# Mutations in a nanobody modelled against CbiX

The starting design is a 118-residue nanobody that lies across a helix and a neighbouring strand of the cobalamin biosynthesis protein CbiX from Rhodocyclales. All structures and binding outcomes here are computed, and none is measured.

Target, possibly a single domain: MDALILLAHGARDPDWAAPLRRLQEVVGRQTDAEVHLAFLEFMLPTLPVAIDTAVERGASRISVLPVFLAQSGHVKRDLPEILAQAQSRHPQVSLDLYPALGEAPEVIAALAAAALRAHDGA

Starting nanobody: QVQLVESGGGLVQPGGSLRLSCVASGFTFGAWQTNWFRQAPGKEREFVAGVYYDDDITYYADSVKGRFTVSRDDAKNTVYLQMNSLKPEDTGVYYCKRGSAGPGVFLWGQGTQVTVSS

In silico complex, binder last:
């Protein structure tokens, strides 16, 4: 089966992830893939653990989708290393890394529309 | 039709070099991830090297670090694997896997054989 890992930065405030859990729900209703959350910092599970868990549940293809506006230099170096190490642990699984969501044109358009509605409503 | 074709494999002596190519056809190259894998007879397929994003961030398995280099030529829709200082342990079928930045399309090539022996 397929798994989709929504990857977020994480924060010390546990409520920080509420929009991400909402995203997980919305995506999960539109796919047969298992949808997981993972975090880089401060929150569990971490990305390596989320990958291992998805494989243990029978995933043969795992897509990693960074829920970021943009990627920092540290993130750009850390993600390929995490994926390469996970690929070594699971040589028969396909690990697919997507560009950050904020770089997608449809996401930029949605953010722009929301920004304009906020401005015009003020 | 969209496909990946690997080439450049062959028989080489230990210490020799080969350059593998992974050419995409059927669409403009826009991959965010291209990985090289290899599989020796009787072994599981293993990650070798990858290039990520549109700014040449690369990562290598420890067994090939310092000997192999990944590069890309977007004008030719090609990713290369330069393999130097080859060892018998590098023998196997080499595959490229490519992911597009778009709707989540990931493709595998058919593989190219590399044999390192005296």
């Amino acid at each position: 089966m397929d798994a989709l890992i929504l990857l977020a930065h994480g924060a010390r405030d546990p409520d920080w992830a509420a929009p991400l859990r909402r995203l997980q729900e919305v995506v999960g209703r539109q796919t047969d893939a298992e949808v997981h959350l993972a975090f880089l910092e401060f929150m569990l599970p971490t990305l390596p653990v989320a990958i291992d868990t998805a494989v243990e549940r029978g995933a043969s293809r795992i897509s990693v989708l960074p829920v970021f506006l943009a990627q920092s230099g540290h993130v750009k170096r850390d993600l390929p290393e995490i994926l390469a190490q996970a690929q070594s642990r699971h040589p028969q699984v396909s690990l697919d890394l997507y560009p950050a969501l904020g770089e997608a044109p449809e996401v930029i358009a949605a953010l722009a529309a929301a920004a304009l509605r906020a401005h015009d409503g003020a | 039709q969209v496909q990946l074709v690997e080439s450049g494999g062959g028989l080489v002596q230990p210490g020799g070099s080969l350059r593998l190519s992974c050419v995409a056809s059927g669409f403009t190259f826009g991959a965010w991830q291209t990985n090289w894998f290899r599989q020796a007879p009787g072994k599981e397929r293993e990650f070798v090297a990858g290039v990520y994003y549109d700014d040449d961030i690369t990562y290598y398995a420890d067994s090939v670090k310092g000997r192999f280099t990944v590069s890309r030529d977007d004008a030719k829709n090609t990713v290369y694997l330069q393999m130097n200082s080859l060892k018998p342990e590098d023998t196997g079928v080499y595959y490229c896997k490519r992911g597009s930045a778009g709707p989540g399309v990931f493709l595998w090539g058919q593989g190219t054989q590399v044999t390192v022996s005296s």

Numbering runs sequentially along each chain. The binder's CDR2 covers the target helix, with Asp55 forming a salt bridge to target Lys76. At the strand, binder Gln33 hydrogen-bonds to the target backbone, while binder Lys97 and Phe106 meet target Asp96. Each variant is made from, and compared with, the best design so far, called the incumbent.

## A101R

Variant A101R is predicted to be affinity-enhancing. The CDR3 alanine has no steady contact, whereas arginine forms a salt bridge with target Glu103. This charge pair probably outweighs the hydrogen bonds lost by binder Gln33 and Tyr53. The variant becomes the incumbent.

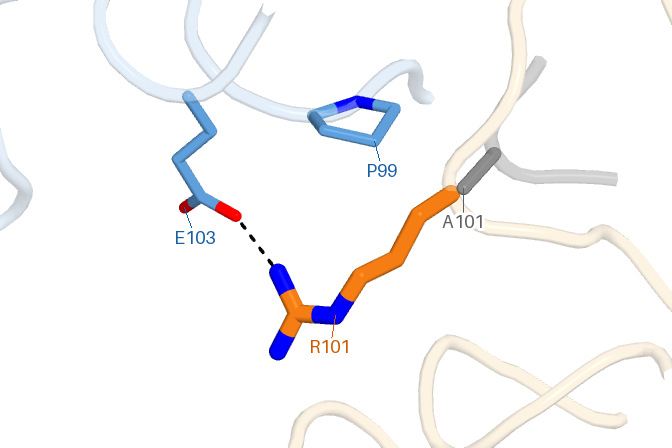
A101R near target Pro99 and Glu103, with the old side chain gray, the new one orange and target residues blue. The close-ups each come from a single predicted structure, whose polar contacts are dashed; the text counts only contacts that most of the models share.

## F106L

The modelled interface after F106L is far less stable. The CDR3 phenylalanine rests on target Asp96 and Tyr98, and with leucine no reliable pose emerges. This background may depend on an aromatic ring beside the strand. Phe106 stays.

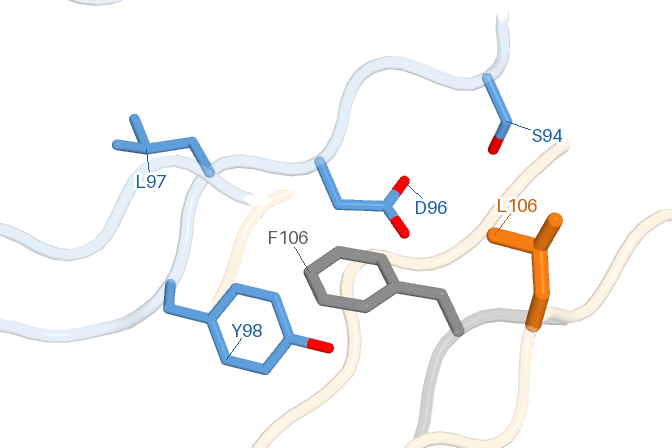
F106L, overlaid on the earlier pose, near target Asp96 and Tyr98.

## Y59K and R101F

When Y59K and R101F are introduced, predicted binding declines. In CDR2, lysine keeps the tyrosine's contacts with target Glu81 and Ala84 and adds a salt bridge to Glu81. Phenylalanine lies against target Pro99 and Glu103 but cannot replace the arginine's charge pair. The trade appears unfavorable, and neither mutation is kept.

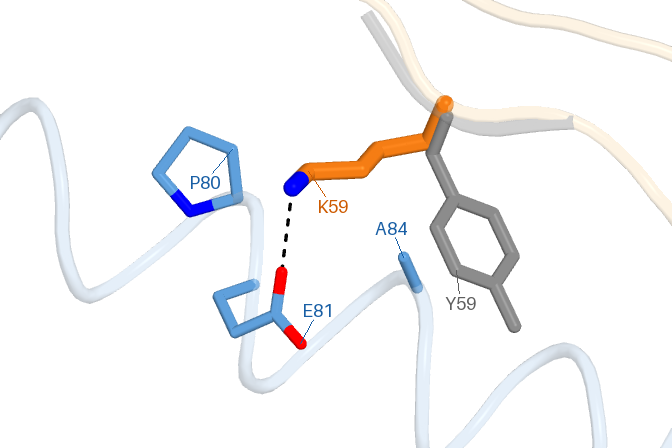
Y59K beside target Pro80, Glu81 and Ala84.

## W32L, Q33S, D55A and G102S

Together, W32L, Q33S, D55A and G102S are expected to reduce binding sharply. In the incumbent, binder Trp32 hydrogen-bonds to the backbone of target Leu97 and covers Tyr98 and Pro99, and binder Asp55 pairs with target Lys76. Binder Gln33 and Gly102 make little or no contact. The variant has no dependable pose and is dropped, with no single mutation shown to be responsible.

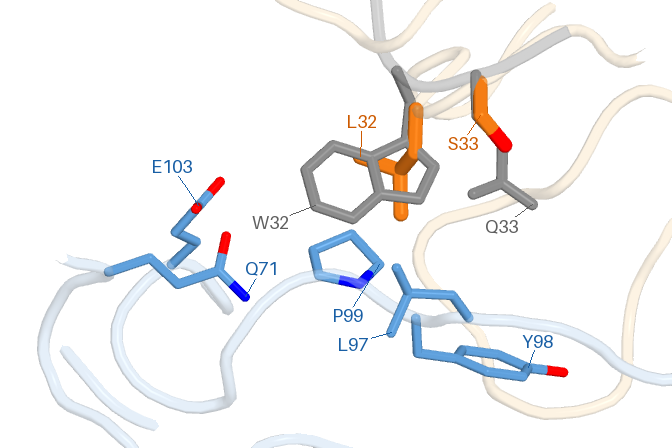
W32L and Q33S, overlaid on the earlier pose, near target Leu97, Tyr98 and Pro99.

## R101W and F106P

Variant R101W/F106P is predicted to be affinity-lowering, and its placement is uncertain. It removes both the charge that pairs with target Glu103 and the ring on target Asp96 and Tyr98. Proline may also distort CDR3. The incumbent stands.

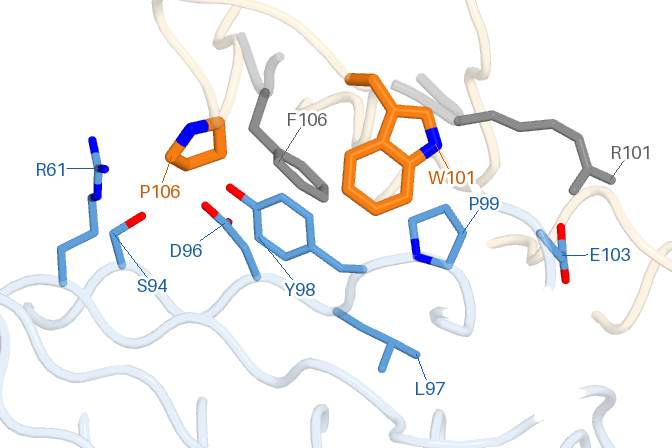
R101W and F106P, overlaid on the earlier pose, near target Asp96, Tyr98 and Glu103.

## Q33Y and G104L

The complex after Q33Y and G104L is computed to be much less stable. The original residues only graze target Leu97 and Tyr98, respectively, and the variant finds no convincing pose. Contacts do not explain the loss, and both mutations are discarded.

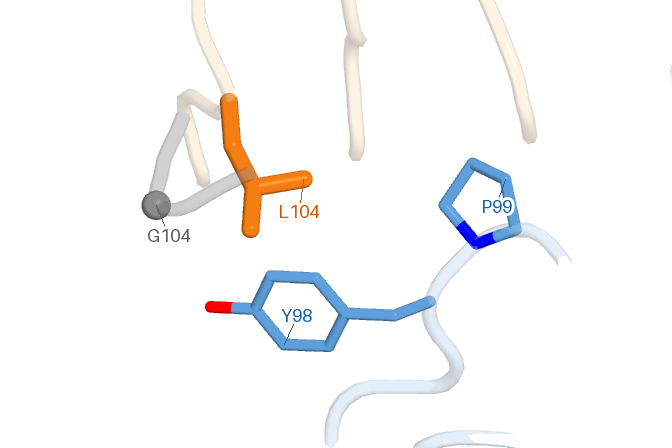
G104L, overlaid on the earlier pose, near target Tyr98 and Pro99.

## W32Y

With W32Y, predicted binding declines. In CDR1, tyrosine still covers target Tyr98 and Pro99 but lacks the tryptophan's hydrogen bond to the target Leu97 backbone. Its ring may simply fit this spot less well. Trp32 stays.

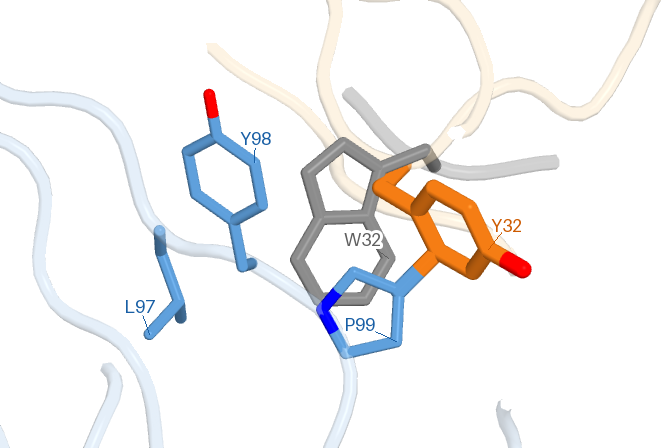
W32Y beside target Leu97, Tyr98 and Pro99.

## Y59K and F106R

The prediction for Y59K with F106R is a large reduction in binding. Flexible cations replace the rings lying on target Glu81 and Ala84 and on target Asp96 and Tyr98, and no trustworthy pose results. Nearby acids apparently do not guarantee a benefit from positive charge. The pair is rejected.

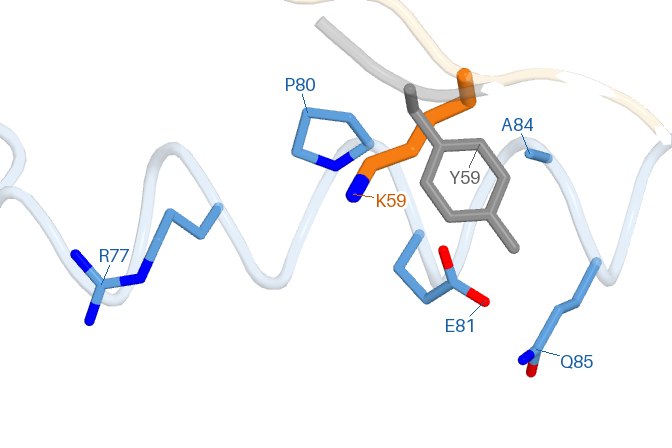
Y59K near target Pro80, Glu81 and Ala84.

## Y53L

Variant Y53L is predicted to be roughly affinity-preserving. Leucine keeps the CDR2 tyrosine's packing on target Lys76 and Pro80 and also reaches target Leu97, suggesting that a nonaromatic hydrophobe suffices. Hydrogen bonds gained by binder Gln33 and Tyr52 bring no clear advantage, so the incumbent remains.

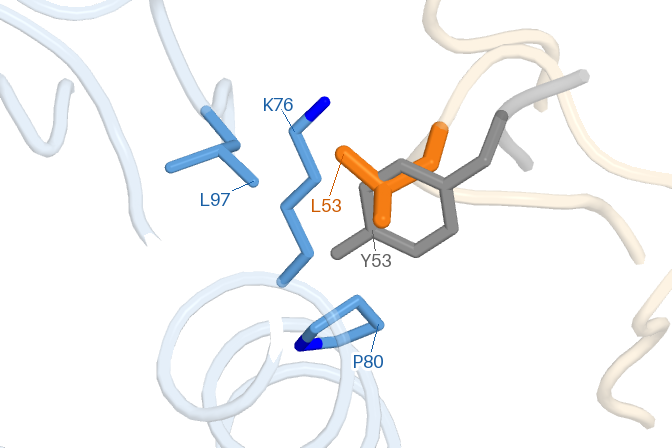
Y53L beside target Lys76, Pro80 and Leu97.

## D54E, I57V, G104F and F106L

The modelled interface after D54E, I57V, G104F and F106L is more stable. In CDR2, Glu54 forms a salt bridge with target Lys76, where aspartate had no steady contact, and Val57 touches target Pro80 instead of Lys76. In CDR3, Phe104 covers target Tyr98 and Pro99, while Leu106 retains only target Asp96. Binder Gln33 gains a hydrogen bond to that same aspartate.

F106L fared badly alone, so the new ring on target Tyr98 may compensate for the old one, although this is not tested separately. All four mutations are carried forward.

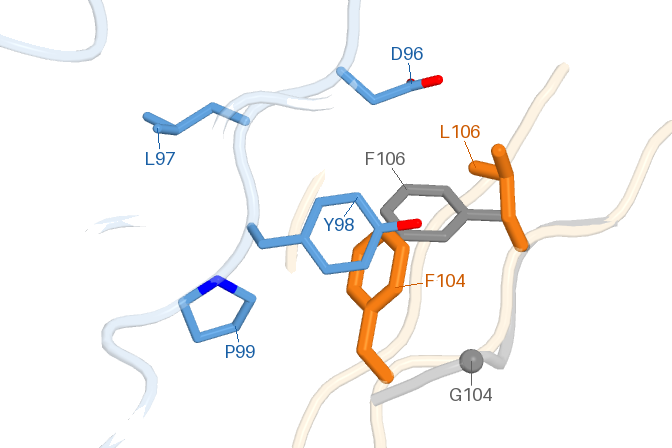
G104F and F106L along target Asp96, Leu97, Tyr98 and Pro99.

## D55S and V57I

When D55S and V57I are introduced, predicted binding improves. Binder Asp55 now lies against target Arg77, and the serine replacing it only brushes the helix. The restored Ile57 contacts target Glu81 rather than Pro80, and the backbone of binder Tyr60 gains a hydrogen bond to target Ser88. CDR2 may sit better as a whole. This variant becomes the incumbent.

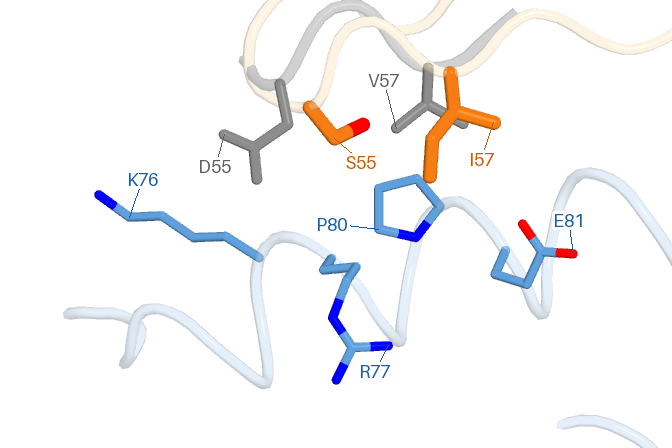
V57I and D55S beside target Lys76, Arg77, Pro80 and Glu81.

## Q33L

Q33L is expected to reduce binding greatly. Leucine touches target Leu97 but cannot make the glutamine's hydrogen bond to target Asp96. Hydrogen bonds from binder Trp32 and Tyr60 also disappear. A polar amide seems better suited to this strand edge, and Gln33 stays.

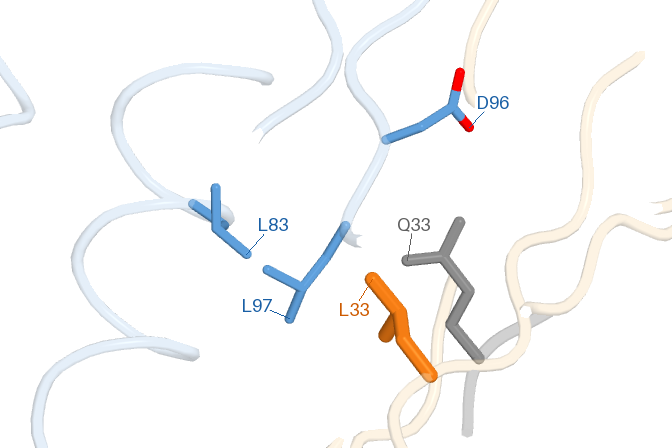
Q33L near target Leu83, Asp96 and Leu97.

## W32Y in the current incumbent

Here W32Y is predicted to be strongly affinity-lowering. Tyrosine again keeps the packing on target Tyr98 and Pro99 without the backbone hydrogen bond. The pose also shifts: binder Gln33 trades its bond to target Asp96 for one to the target Leu97 backbone, and binder Tyr60 releases target Ser88. The mutation is dropped.

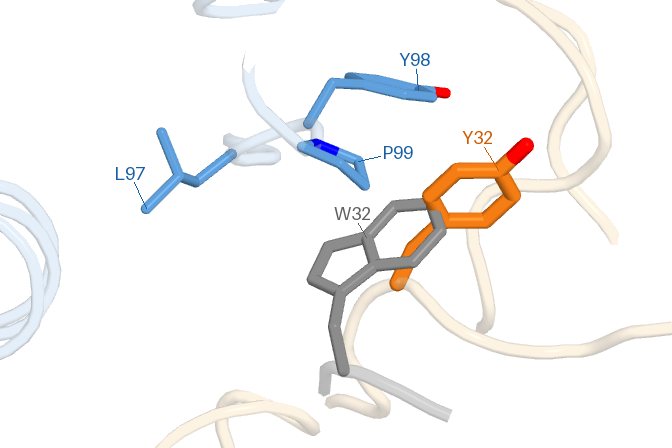
W32Y near target Leu97, Tyr98 and Pro99.

## E54D

The interface after E54D is computed to be less stable. Aspartate loses the glutamate's packing and salt bridge with target Lys76, and the bond from binder Tyr60 to target Ser88 also goes. Since the charge is unchanged, the extra methylene probably supplies necessary reach. Glu54 is retained.

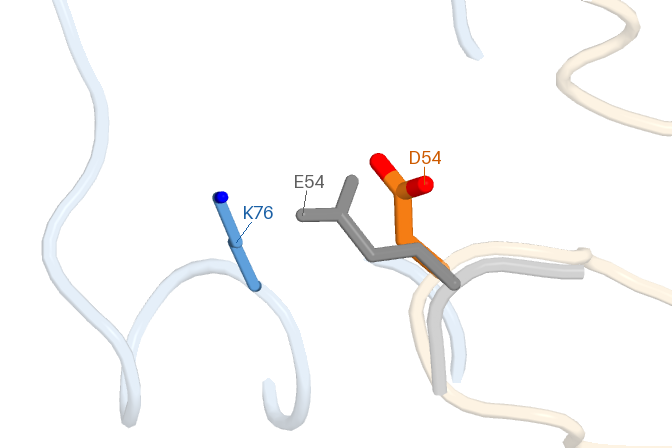
E54D beside target Lys76.

## W32F, I57G, Y59T and R101Y

With W32F, I57G, Y59T and R101Y, predicted binding falls steeply, and no credible pose remains. The mutations shrink side chains resting on target Pro99, Glu81, Ala84 and Gln87 and remove the charge facing target Glu103. Their effects cannot be separated, and none is kept.

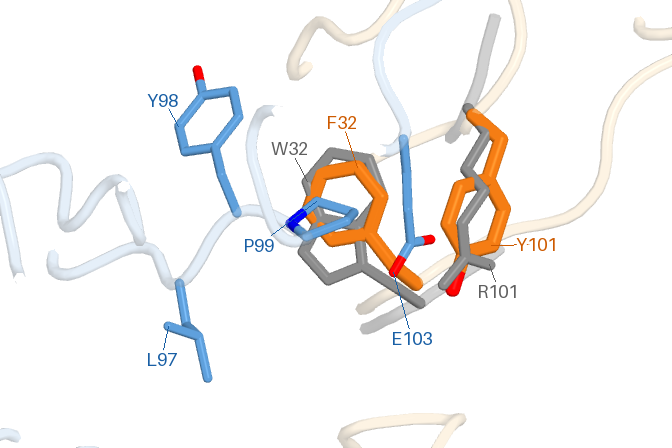
W32F and R101Y near target Leu97, Tyr98, Pro99 and Glu103.

## W32L and S55A

W32L with S55A is predicted to enhance binding. Leucine keeps only the tryptophan's contact with target Pro99. Alanine settles on target Pro80, which serine merely brushed, and binder Tyr52 gains contact with target Ala84. Closer nonpolar packing on the helix may offset the losses, though neither mutation is isolated. The tryptophan's hydrogen bond is evidently dispensable here, so its absence alone is unlikely to explain the tyrosine results. Both mutations enter the incumbent.

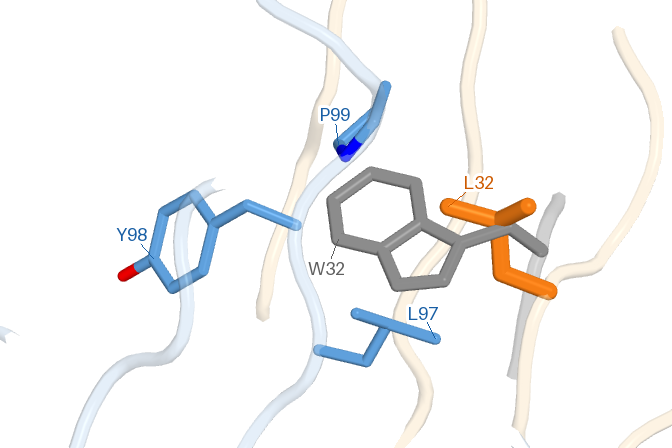
W32L beside target Leu97, Tyr98 and Pro99.

## L32Y

Variant L32Y is predicted to be strongly affinity-lowering. Beyond target Pro99, tyrosine reaches target Leu97 and Tyr98 and hydrogen-bonds to target Glu103, but binder Phe104 loses its contact with Tyr98. Tyrosine may compete with that ring, although it also fared worse before Phe104 was present. Leu32 stays.

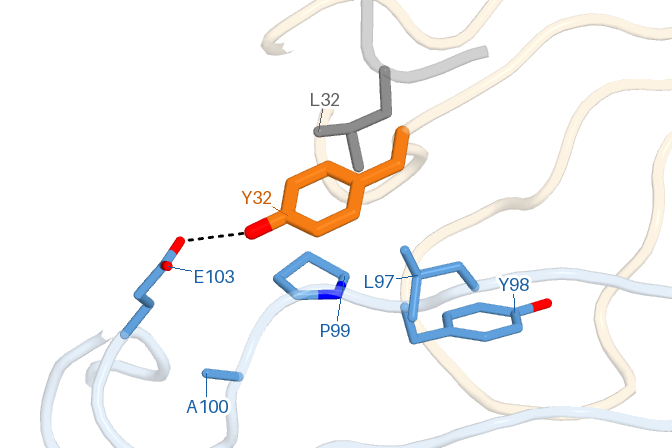
L32Y near target Leu97, Tyr98, Pro99 and Glu103.

## The final design

The best design carries W32L, D54E, D55A, A101R, G104F and F106L. It is predicted to bind far better than the start, with a confidently modelled interface.

Final nanobody: QVQLVESGGGLVQPGGSLRLSCVASGFTFGALQTNWFRQAPGKEREFVAGVYYEADITYYADSVKGRFTVSRDDAKNTVYLQMNSLKPEDTGVYYCKRGSRGPFVLLWGQGTQVTVSS

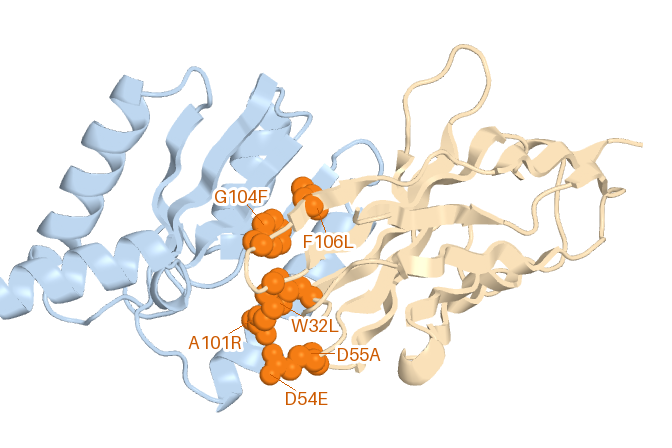
The final complex, with the target pale blue, the binder pale orange and side chains that differ from the start as orange spheres.

## What the predictions favor

Along the target strand and its adjoining residues, the predictions favor charge pairs combined with nonpolar cover. Binder Arg101 pairs with target Glu103, and binder Lys97, which is never varied, with target Asp96. Binder Gln33 supplies a hydrogen bond, binder Phe104 covers target Tyr98 and Pro99, and binder Leu32 also rests on Pro99. Leucine at binder position 106 succeeds only in designs containing Phe104.

On the target helix, binder Tyr52, Ala55, Ile57 and Tyr59 provide mostly nonpolar packing from target Pro80 to Gln87, supported by framework Phe47. Binder position 53 accepts tyrosine or leucine. Position 54 favors glutamate over aspartate, apparently to reach target Lys76, although that salt bridge is not among the final model's contacts.

The predictions argue against tyrosine at binder position 32, leucine at 33 and removing the ring at 106 on its own. Every variant replacing binder Arg101 or Tyr59 also fares worse, though always alongside other mutations. Additional contacts do not by themselves improve predicted binding.